The surface covered by this antibody Fv lay mostly on helices of a DUF7343 domain-containing protein from Thermoprotei. It was a patch of aromatic and aliphatic side chains bordered by lysines, with an arginine on a nearby loop.

Target sequence: MQRLFLNFVAKGKGEIILEEAPLLDDKDKQILEVIRKFGGEVAQTIVVKYTGLPKSTISRKIRKLEKMGYIKVIRKGRINILKIVKEEE

Starting Fv: VH: EVQLVESGGGLVQPGGSLRLSCAASGFTFSISDMHWVRQAPGKGLEWVAGIPGRFDKTYYADSVKGRFTISADTSKNTAYLQMNSLRAEDTAVYYCARDDFREPGVIAYWGQGTLVTVSS VL: DIQMTQSPSSLSASVGDRVTITCRASQDVDALLAWYQQKPGKAPKLLISWADNLQSGVPSRFSGSGSGTDFTLTISSLQPEDFATYYCQQYYTFVETFGQGTKVEIK

Here is the predicted structure of the unmutated complex.
């Protein structure tokens, strides 16, 4: 079940609909855990190395995680740096 | 200041065993990757074994797999290389090697080396 | 395992010459490629990480380039203290590998 949360509850008109947040699967969590083990910021190629997941899988998951707001991708020359900006709750 | 000091090298007969030690100071041992790299006389560098400091696994070059075991004692800031079933081709200077935790796998710190001679 | 092949195995050059050493990986190692300098009787010294990231204290005449499988170390103006053997190393996999080395001799 996926939901998005809004911080507001409207009184007198009914409730603001809580939209489902996209679920983090095991691979998404594995990626975030590797980034955390490097202090919350690490090169994408290191994430590929330490997860053992295919490059294409990492690329797809990184786009998902950035769109969901869990990470920011910072380009530094030819290197993509992945930085955690939102923790799981 | 980071320092790595190897010990335990010496002369040993084929089929024998030795245990190398590497004492480290000046950094957090538990997150830095640890490696052993050897160099036979007049030859190039050969990576031997490694422990990624952030993960609980050991890795070995094919030439030593099954005979050598890398380990660490974080309470003593010391890494070890247990070498069993030694062969003449294992004769080399053995370097203790560590990364900078920000660049995992890259060997930023090297010890002075300890000589292992395997000879009848 | 990933094989690393350096070229040439040795070279002789004069002070002031531009020196180029190549390293080829048997498979894609992204930019996880380091260069080391080793002088006789000494432990190796890290020069470059990430294919082109010059380490602190290393003279700016040293530079690296490449990604994937083909990498180059360049010394723009060879100095007497650059007489040494140079190694590339891939650290893309946990089983790391060095190139066979390139010996640079000063004429």
């Amino acid at each position: 079940m996926q939901r998005l949360f809004l911080n507001f509850v409207a009184k007198g008109k009914g409730e603001i609909i809580l939209e489902e947040a996209p679920l983090l699967d095991d691979k998404d969590k594995q990626i975030l855990e590797v980034i955390r083990k490097f202090g919350g910021e690490v090169a994408q190629t290191i994430v590929v190395k330490y997860t053992g997941l295919p490059k294409s899988t990492i690329s797809r998951k990184i786009r998902k995680l950035e769109k969901m707001g869990y990470i920011k991708v910072i380009r530094k020359g030819r290197i993509n740096i992945l930085k955690i900006v939102k923790e799981e709750e | 200041e980071v320092q790595l000091v190897e010990s335990g090298g010496g002369l040993v007969q084929p089929g024998g065993s030795l245990r190398l030690s590497c004492a480290a100071s000046g950094f957090t041992f538990s997150i830095s990757d640890m490696h052993w790299v050897r160099q036979a006389p007049g030859k190039g560098l050969e990576w031997v074994a490694g422990i990624p400091g952030r993960f609980d696994k050991t890795y070995y070059a094919d030439s030593v797999k099954g005979r050598f075991t890398i380990s660490a004692d974080t309470s003593k800031n010391t890494a070890y290389l247990q070498m069993n079933s030694l062969r003449a081709e294992d004769t080399a200077v053995y370097y203790c090697a560590r990364d900078d935790f920000r660049e995992p796998g890259v060997i930023a710190y090297w010890g002075q080396g300890t000589l292992v001679t395997v000879s009848s | 395992d990933i094989q690393m092949t350096q070229s040439p195995s040795s070279l002789s050059a004069s002070v002031g010459d531009r020196v180029t050493i190549t390293c080829r990986a048997s498979q894609d190692v992204d930019a996880l490629l380091a260069w080391y300098q080793q002088k006789p009787g000494k432990a190796p010294k890290l020069l470059i990480s990430w294919a082109d990231n010059l380490q602190s204290g290393v003279p700016s005449r040293f530079s690296g380039s490449g990604s994937g499988t083909d990498f180059t170390l360049t010394i723009s103006s060879l100095q007497p203290e650059d007489f040494a053997t140079y190694y590339c190393q891939q650290y893309y996999t946990f089983v790391e590998t060095f190139g066979q080395g390139t010996k640079v001799e000063i004429k």

All structures and binding outcomes here came from computation, and none was measured. Numbering is sequential along each chain. Binder residues are marked VH or VL, and unmarked residues belong to the target. Each round began from the parent sequence, the best design up to that point.

Round 1 made the substitution VL Asp30Glu in CDR-L1, where the aspartate hydrogen-bonded to Thr45. Predicted affinity was essentially unchanged, and the parent sequence was kept. The longer glutamate lay against Lys55 and formed a salt bridge with it, apparently trading one polar contact for another of similar worth.

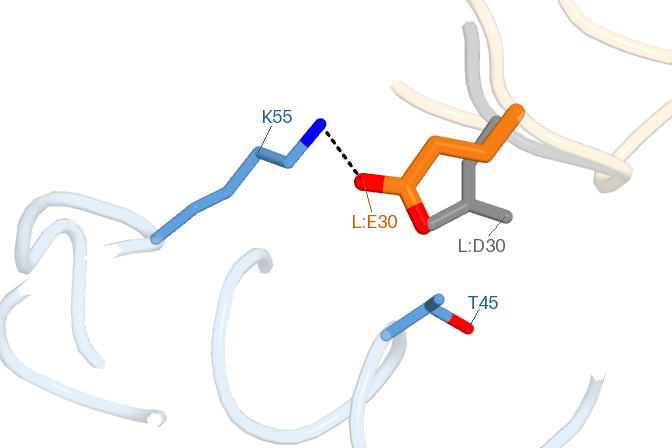
VL Asp30Glu beside Thr45 and Lys55, with the old side chain gray, the new one orange and target residues blue. Here and below, any dashes link polar atoms that lie close in one sampled model; the text follows the consensus of the predictions, so the two can differ.

Round 2 combined VH Arg54Asp with VL Trp50Ile/Ala51Gln/Phe94Glu. VH Arg54 hydrogen-bonded to Lys37 and rested on it and Phe38. VL Trp50 covered Ala43, Thr45, Ile46 and Ile79, with a backbone hydrogen bond to Arg78. VL Ala51 grazed Arg78, and VL Phe94 lay on Lys49 and Tyr50. Predicted affinity fell, and the set was dropped. The variant could not be placed reliably, though losing two aromatic contacts may have contributed.

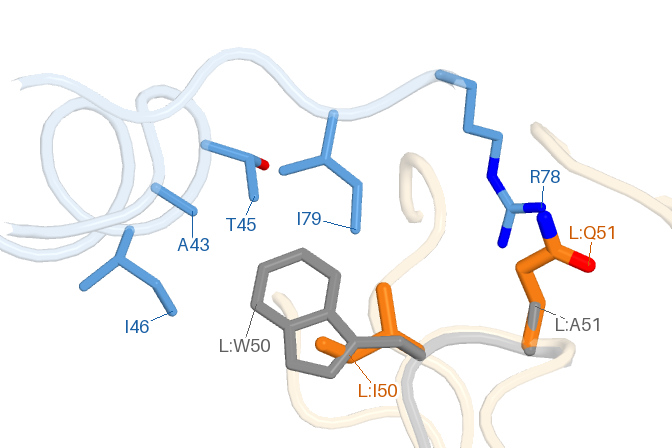
VL Trp50Ile/Ala51Gln laid onto the parent pose, near Ala43, Thr45, Ile46, Arg78 and Ile79.

In round 3, VH Phe101Val/Pro104Leu accompanied VL Asp28Thr/Tyr92Trp. In CDR-H3, VH Phe101 brushed Phe38, and VH Pro104 sat against Phe38, Ile46 and Tyr50. VL Asp28 formed a salt bridge with Lys55, while VL Tyr92 skimmed Thr45, Val48, Lys49 and Lys55. The variant was inferior by the score. Its binding mode was uncertain, and no single substitution could be blamed.

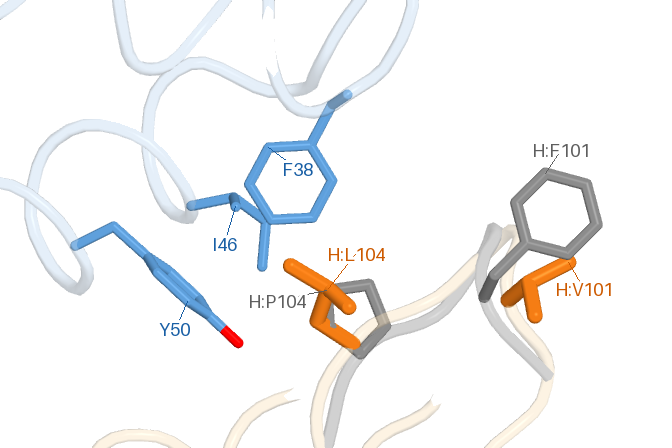
VH Phe101Val/Pro104Leu laid onto the parent pose, with Phe38, Ile46 and Tyr50.

Round 4 tested VL Phe94Leu, at the CDR-L3 position resting on Lys49 and Tyr50. Predicted affinity rose sharply, and this became the parent sequence. Leucine kept both contacts. Elsewhere, VH Pro52 gained packing on Tyr50, VH Phe55 on Phe38 and VL Tyr92 on Val48, while VL Leu32 left Ile46. The smaller hydrophobic side chain probably let the surrounding loops settle closer.

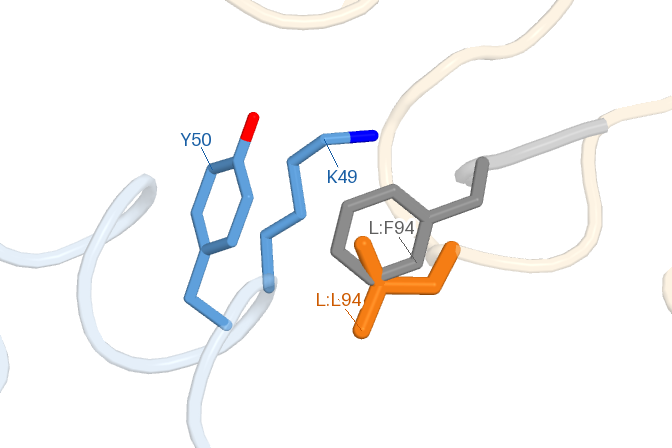
VL Phe94Leu with Lys49 and Tyr50.

Round 5 introduced VH Asp33Glu/Pro52Met and VL Tyr91Leu/Leu94Tyr. VH Asp33 hydrogen-bonded to Tyr50, and VH Pro52 packed against it. The VL Tyr91 backbone hydrogen-bonded to Lys49, and VL Leu94 touched both target residues. The variant was predicted to bind far more weakly. No dependable structure emerged, but three larger side chains may have crowded Tyr50.

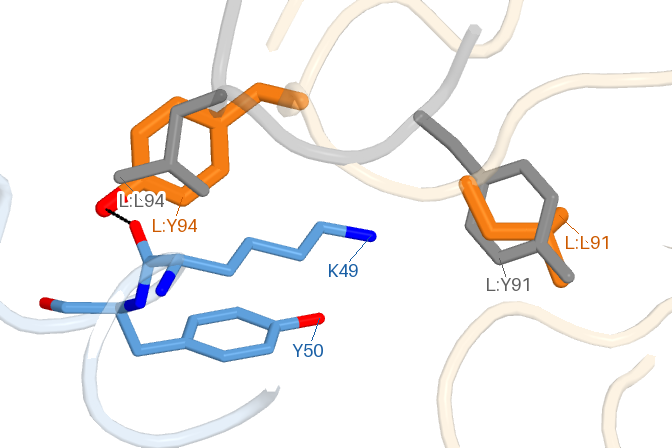
VL Tyr91Leu/Leu94Tyr with Lys49 and Tyr50.

Round 6 joined VH Arg54Gly/Phe55Leu/Gly105Pro to VL Tyr91Phe. In CDR-H2, VH Arg54 held Lys37 and Phe38, and VH Phe55 covered those two plus Val34 and Tyr50. VH Gly105 lightly touched Lys49 and Tyr50, and VL Tyr91 had its backbone bond to Lys49. Predicted affinity held level, so the parent sequence stayed.

VH Gly54 only grazed target Glu33, while VH Leu55 met Glu33, Lys37 and Tyr50. VH Pro105 packed against Ile46, Lys49 and Tyr50, and VL Phe91 kept the backbone bond. Lys37 found new polar partners in VH Asp33 and the VH Ile31 backbone. Gains and losses seemed to cancel.

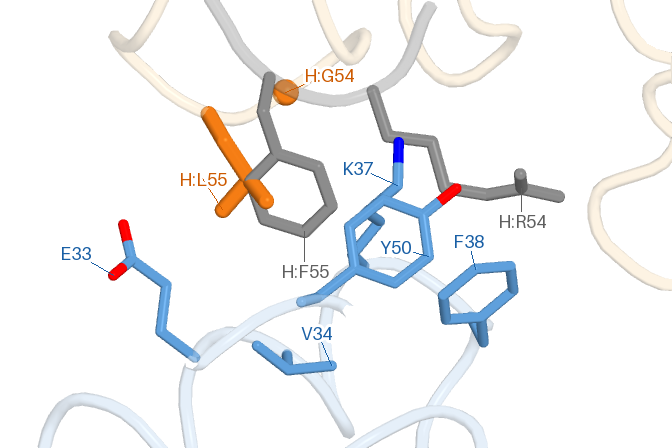
VH Arg54Gly/Phe55Leu with target Glu33, Val34, Lys37, Phe38 and Tyr50.

Round 7 made VH Asp33Asn, altering the CDR-H1 hydrogen-bond partner of Tyr50. Predicted affinity fell steeply, and the complex could not be modelled with confidence. Since asparagine is nearly the same size, the charged carboxylate probably mattered, perhaps as a stronger acceptor for the tyrosine hydroxyl.

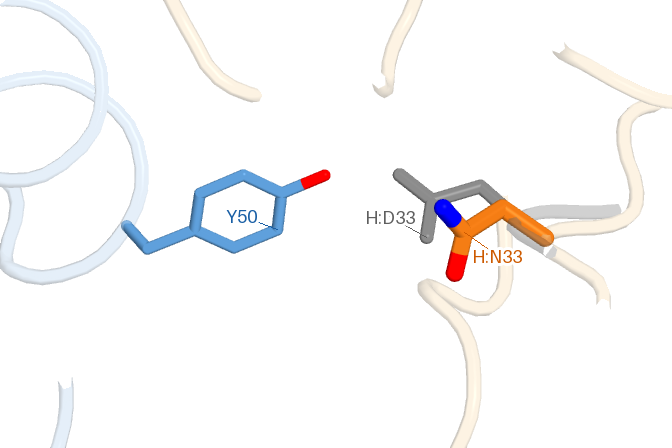
VH Asp33Asn laid onto the parent pose, beside Tyr50.

In round 8, VH Pro104Met replaced the proline lying on Phe38, Ile46 and Tyr50. The variant was predicted to bind more tightly and became the parent sequence. Methionine reached Ala43, and VH Phe101 took over the proline's former partners. Some VL contacts with Thr45 and Lys49 were lost. Removing the rigid proline may have freed CDR-H3 to seat its phenylalanine on the hydrophobic patch.

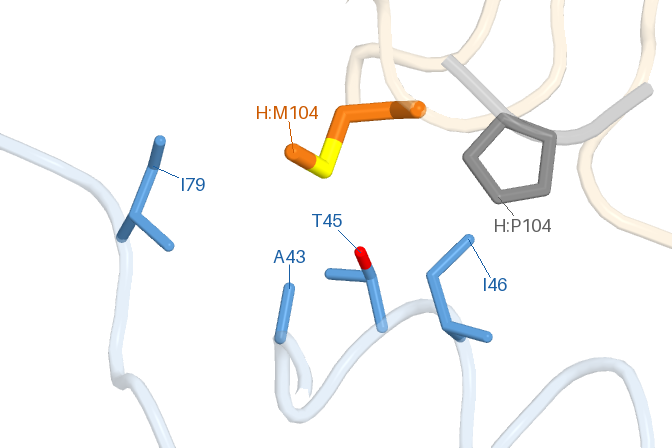
VH Pro104Met with Ala43, Thr45, Ile46 and Ile79, the old binder laid onto the new pose.

Round 9 tried VH Asp99Thr, at a CDR-H3 position with no lasting target contact. The result was far inferior by the score. Threonine made no steady contact either, so the contacts did not explain the loss.

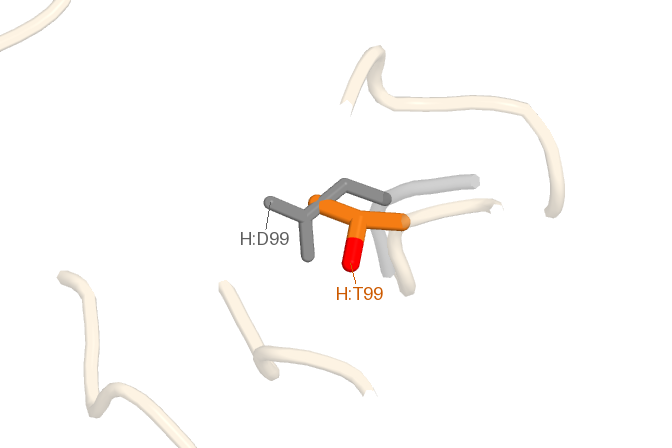
VH Asp99Thr, with no target residue close enough to draw.

Round 10 paired VH Pro52Asn with VL Trp50Ile/Tyr91Phe/Leu94Trp. VH Pro52 touched Tyr50, and VL Trp50 now lay on Arg78 and Ile79. VL Tyr91 bonded to Lys49 through its backbone, and VL Leu94 contacted Lys49 and Tyr50. Predicted affinity fell a long way, and no trustworthy pose was found. Bulk at VL position 94 was one plausible cause, given round 4, but was not isolated.

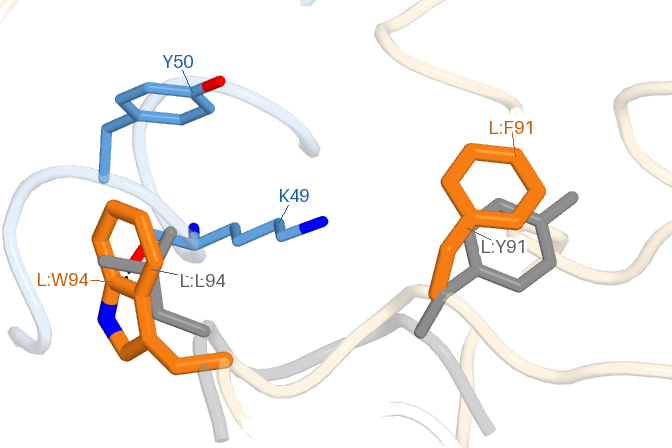
VL Tyr91Phe/Leu94Trp with Lys49 and Tyr50.

Round 11 made VH Glu103Tyr, where the glutamate had no stable target partner. This variant was predicted to bind much more weakly. Tyrosine found no partner either, but the pose shifted. VH Arg54 and VH Phe55 left Phe38, and VH Phe101 left Ile46. New salt bridges to target Glu33 and Lys37 apparently could not make up for that packing.

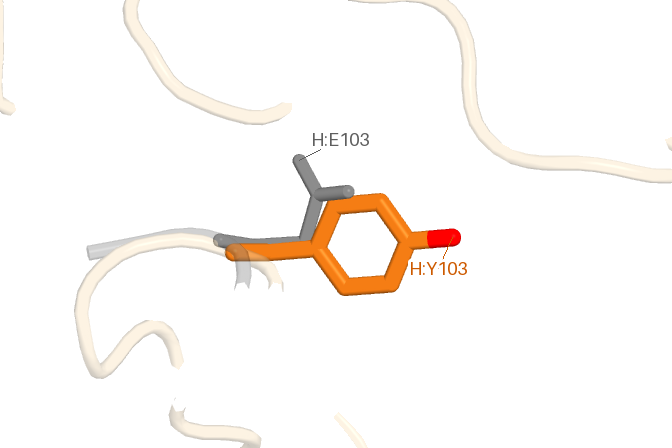
VH Glu103Tyr, the old binder laid onto the new pose, with no target residue close enough to draw.

Round 12 tested VL Tyr92Trp alone, replacing a ring that rested on Val48. Predicted affinity fell markedly. Tryptophan kept Val48 and added Lys55, but VH Phe101 lost Ile46 and Tyr50. The larger ring seemed to gain a peripheral contact at the expense of central ones.

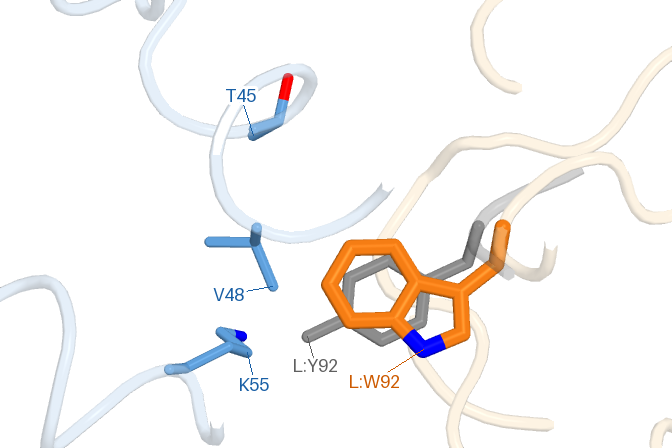
VL Tyr92Trp with Thr45, Val48 and Lys55.

Round 13 brought VH Ile31Phe/Pro52Val/Asp56Gly/Phe101Val. VH Ile31 and VH Asp56 had no persistent target contacts, VH Pro52 touched Tyr50, and VH Phe101 covered Phe38, Ile46 and Tyr50. By the score, the variant was greatly inferior. Its placement was unresolved, and shrinking VH Phe101 was a likely but unproven contributor.

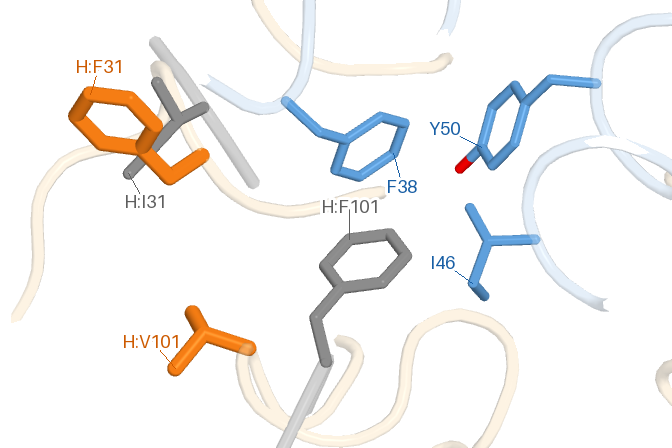
VH Ile31Phe/Phe101Val laid onto the parent pose, with Phe38, Ile46 and Tyr50.

In round 14, VH Arg54Ile replaced the arginine that packed against Lys37 and Phe38 and hydrogen-bonded to the Lys37 backbone. Predicted affinity fell heavily. Isoleucine preserved the packing but not the bond, and VH Phe101 slipped off Ile46. The bond may have steadied this pose, although glycine was tolerated here in round 6, when Lys37 had other partners.

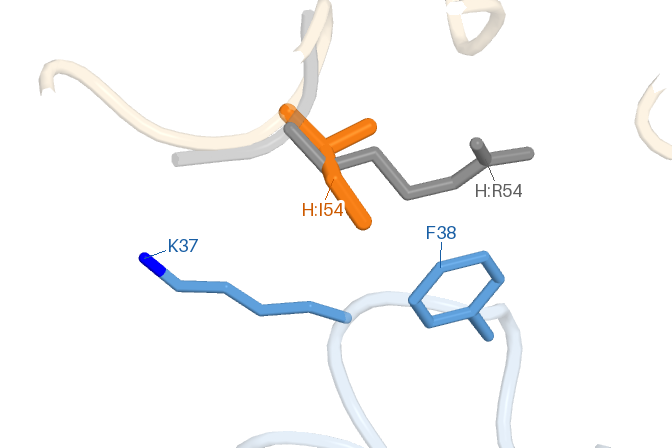
VH Arg54Ile with Lys37 and Phe38.

Round 15 made VH Gly53Leu/Asp99Thr/Met104Leu/Gly105Ala. VH Gly53 and VH Asp99 had no regular target contact, VH Met104 touched Ala43, and VH Gly105 brushed Lys49. Predicted affinity rose, and all four substitutions were kept. VH Leu104 took over Ile46 from VH Phe101, VH Ala105 skimmed Ile46, Lys49 and Tyr50, and VH Asp33 added packing on Tyr50. VH Leu53 and VH Thr99 made no steady contact. VH Asp99Thr had been very costly alone, so its effect apparently depended on the accompanying substitutions.

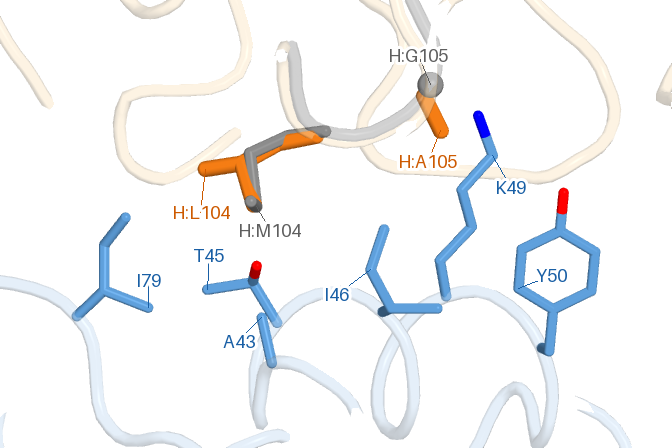
VH Met104Leu/Gly105Ala with Ala43, Thr45, Ile46, Lys49, Tyr50 and Ile79.

The round 15 design was the best overall and was predicted to bind far more tightly than the start, with a confidently modelled interface. It carried VH Gly53Leu/Asp99Thr/Pro104Leu/Gly105Ala and VL Phe94Leu.

Final Fv: VH: EVQLVESGGGLVQPGGSLRLSCAASGFTFSISDMHWVRQAPGKGLEWVAGIPLRFDKTYYADSVKGRFTISADTSKNTAYLQMNSLRAEDTAVYYCARTDFRELAVIAYWGQGTLVTVSS VL: DIQMTQSPSSLSASVGDRVTITCRASQDVDALLAWYQQKPGKAPKLLISWADNLQSGVPSRFSGSGSGTDFTLTISSLQPEDFATYYCQQYYTLVETFGQGTKVEIK

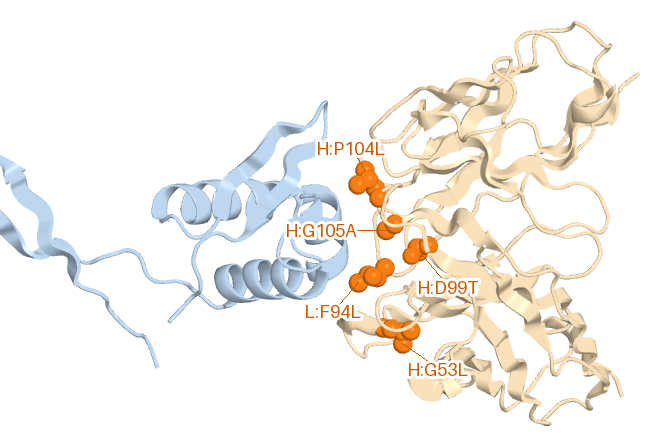
The final complex, target pale blue and binder pale orange, with side chains that differ from the start as orange spheres.

The predictions favored hydrophobic cover over Phe38, Ile46 and Tyr50, supplied by VH Pro52, VH Phe55, VH Phe101 and VH Leu104, with leucine rather than phenylalanine at VL position 94. They also favored aspartate at VH position 33 for Tyr50 and a hydrogen-bond partner for Lys37, such as VH Arg54. At the rim of the best design, acids met the target's basic residues: VL Asp28 and VL Asp30 at Lys55, VL Asp52 at Arg78, and VL Glu96 at Lys49. VL Trp50 covered Arg78 and Ile79, and VL Tyr92 covered Val48. The changes to avoid, by these predictions, were extra bulk at VL positions 92 and 94, neutralizing VH Asp33, and the lone substitutions VH Arg54Ile, VH Asp99Thr and VH Glu103Tyr, even though the last two lay outside the direct contacts.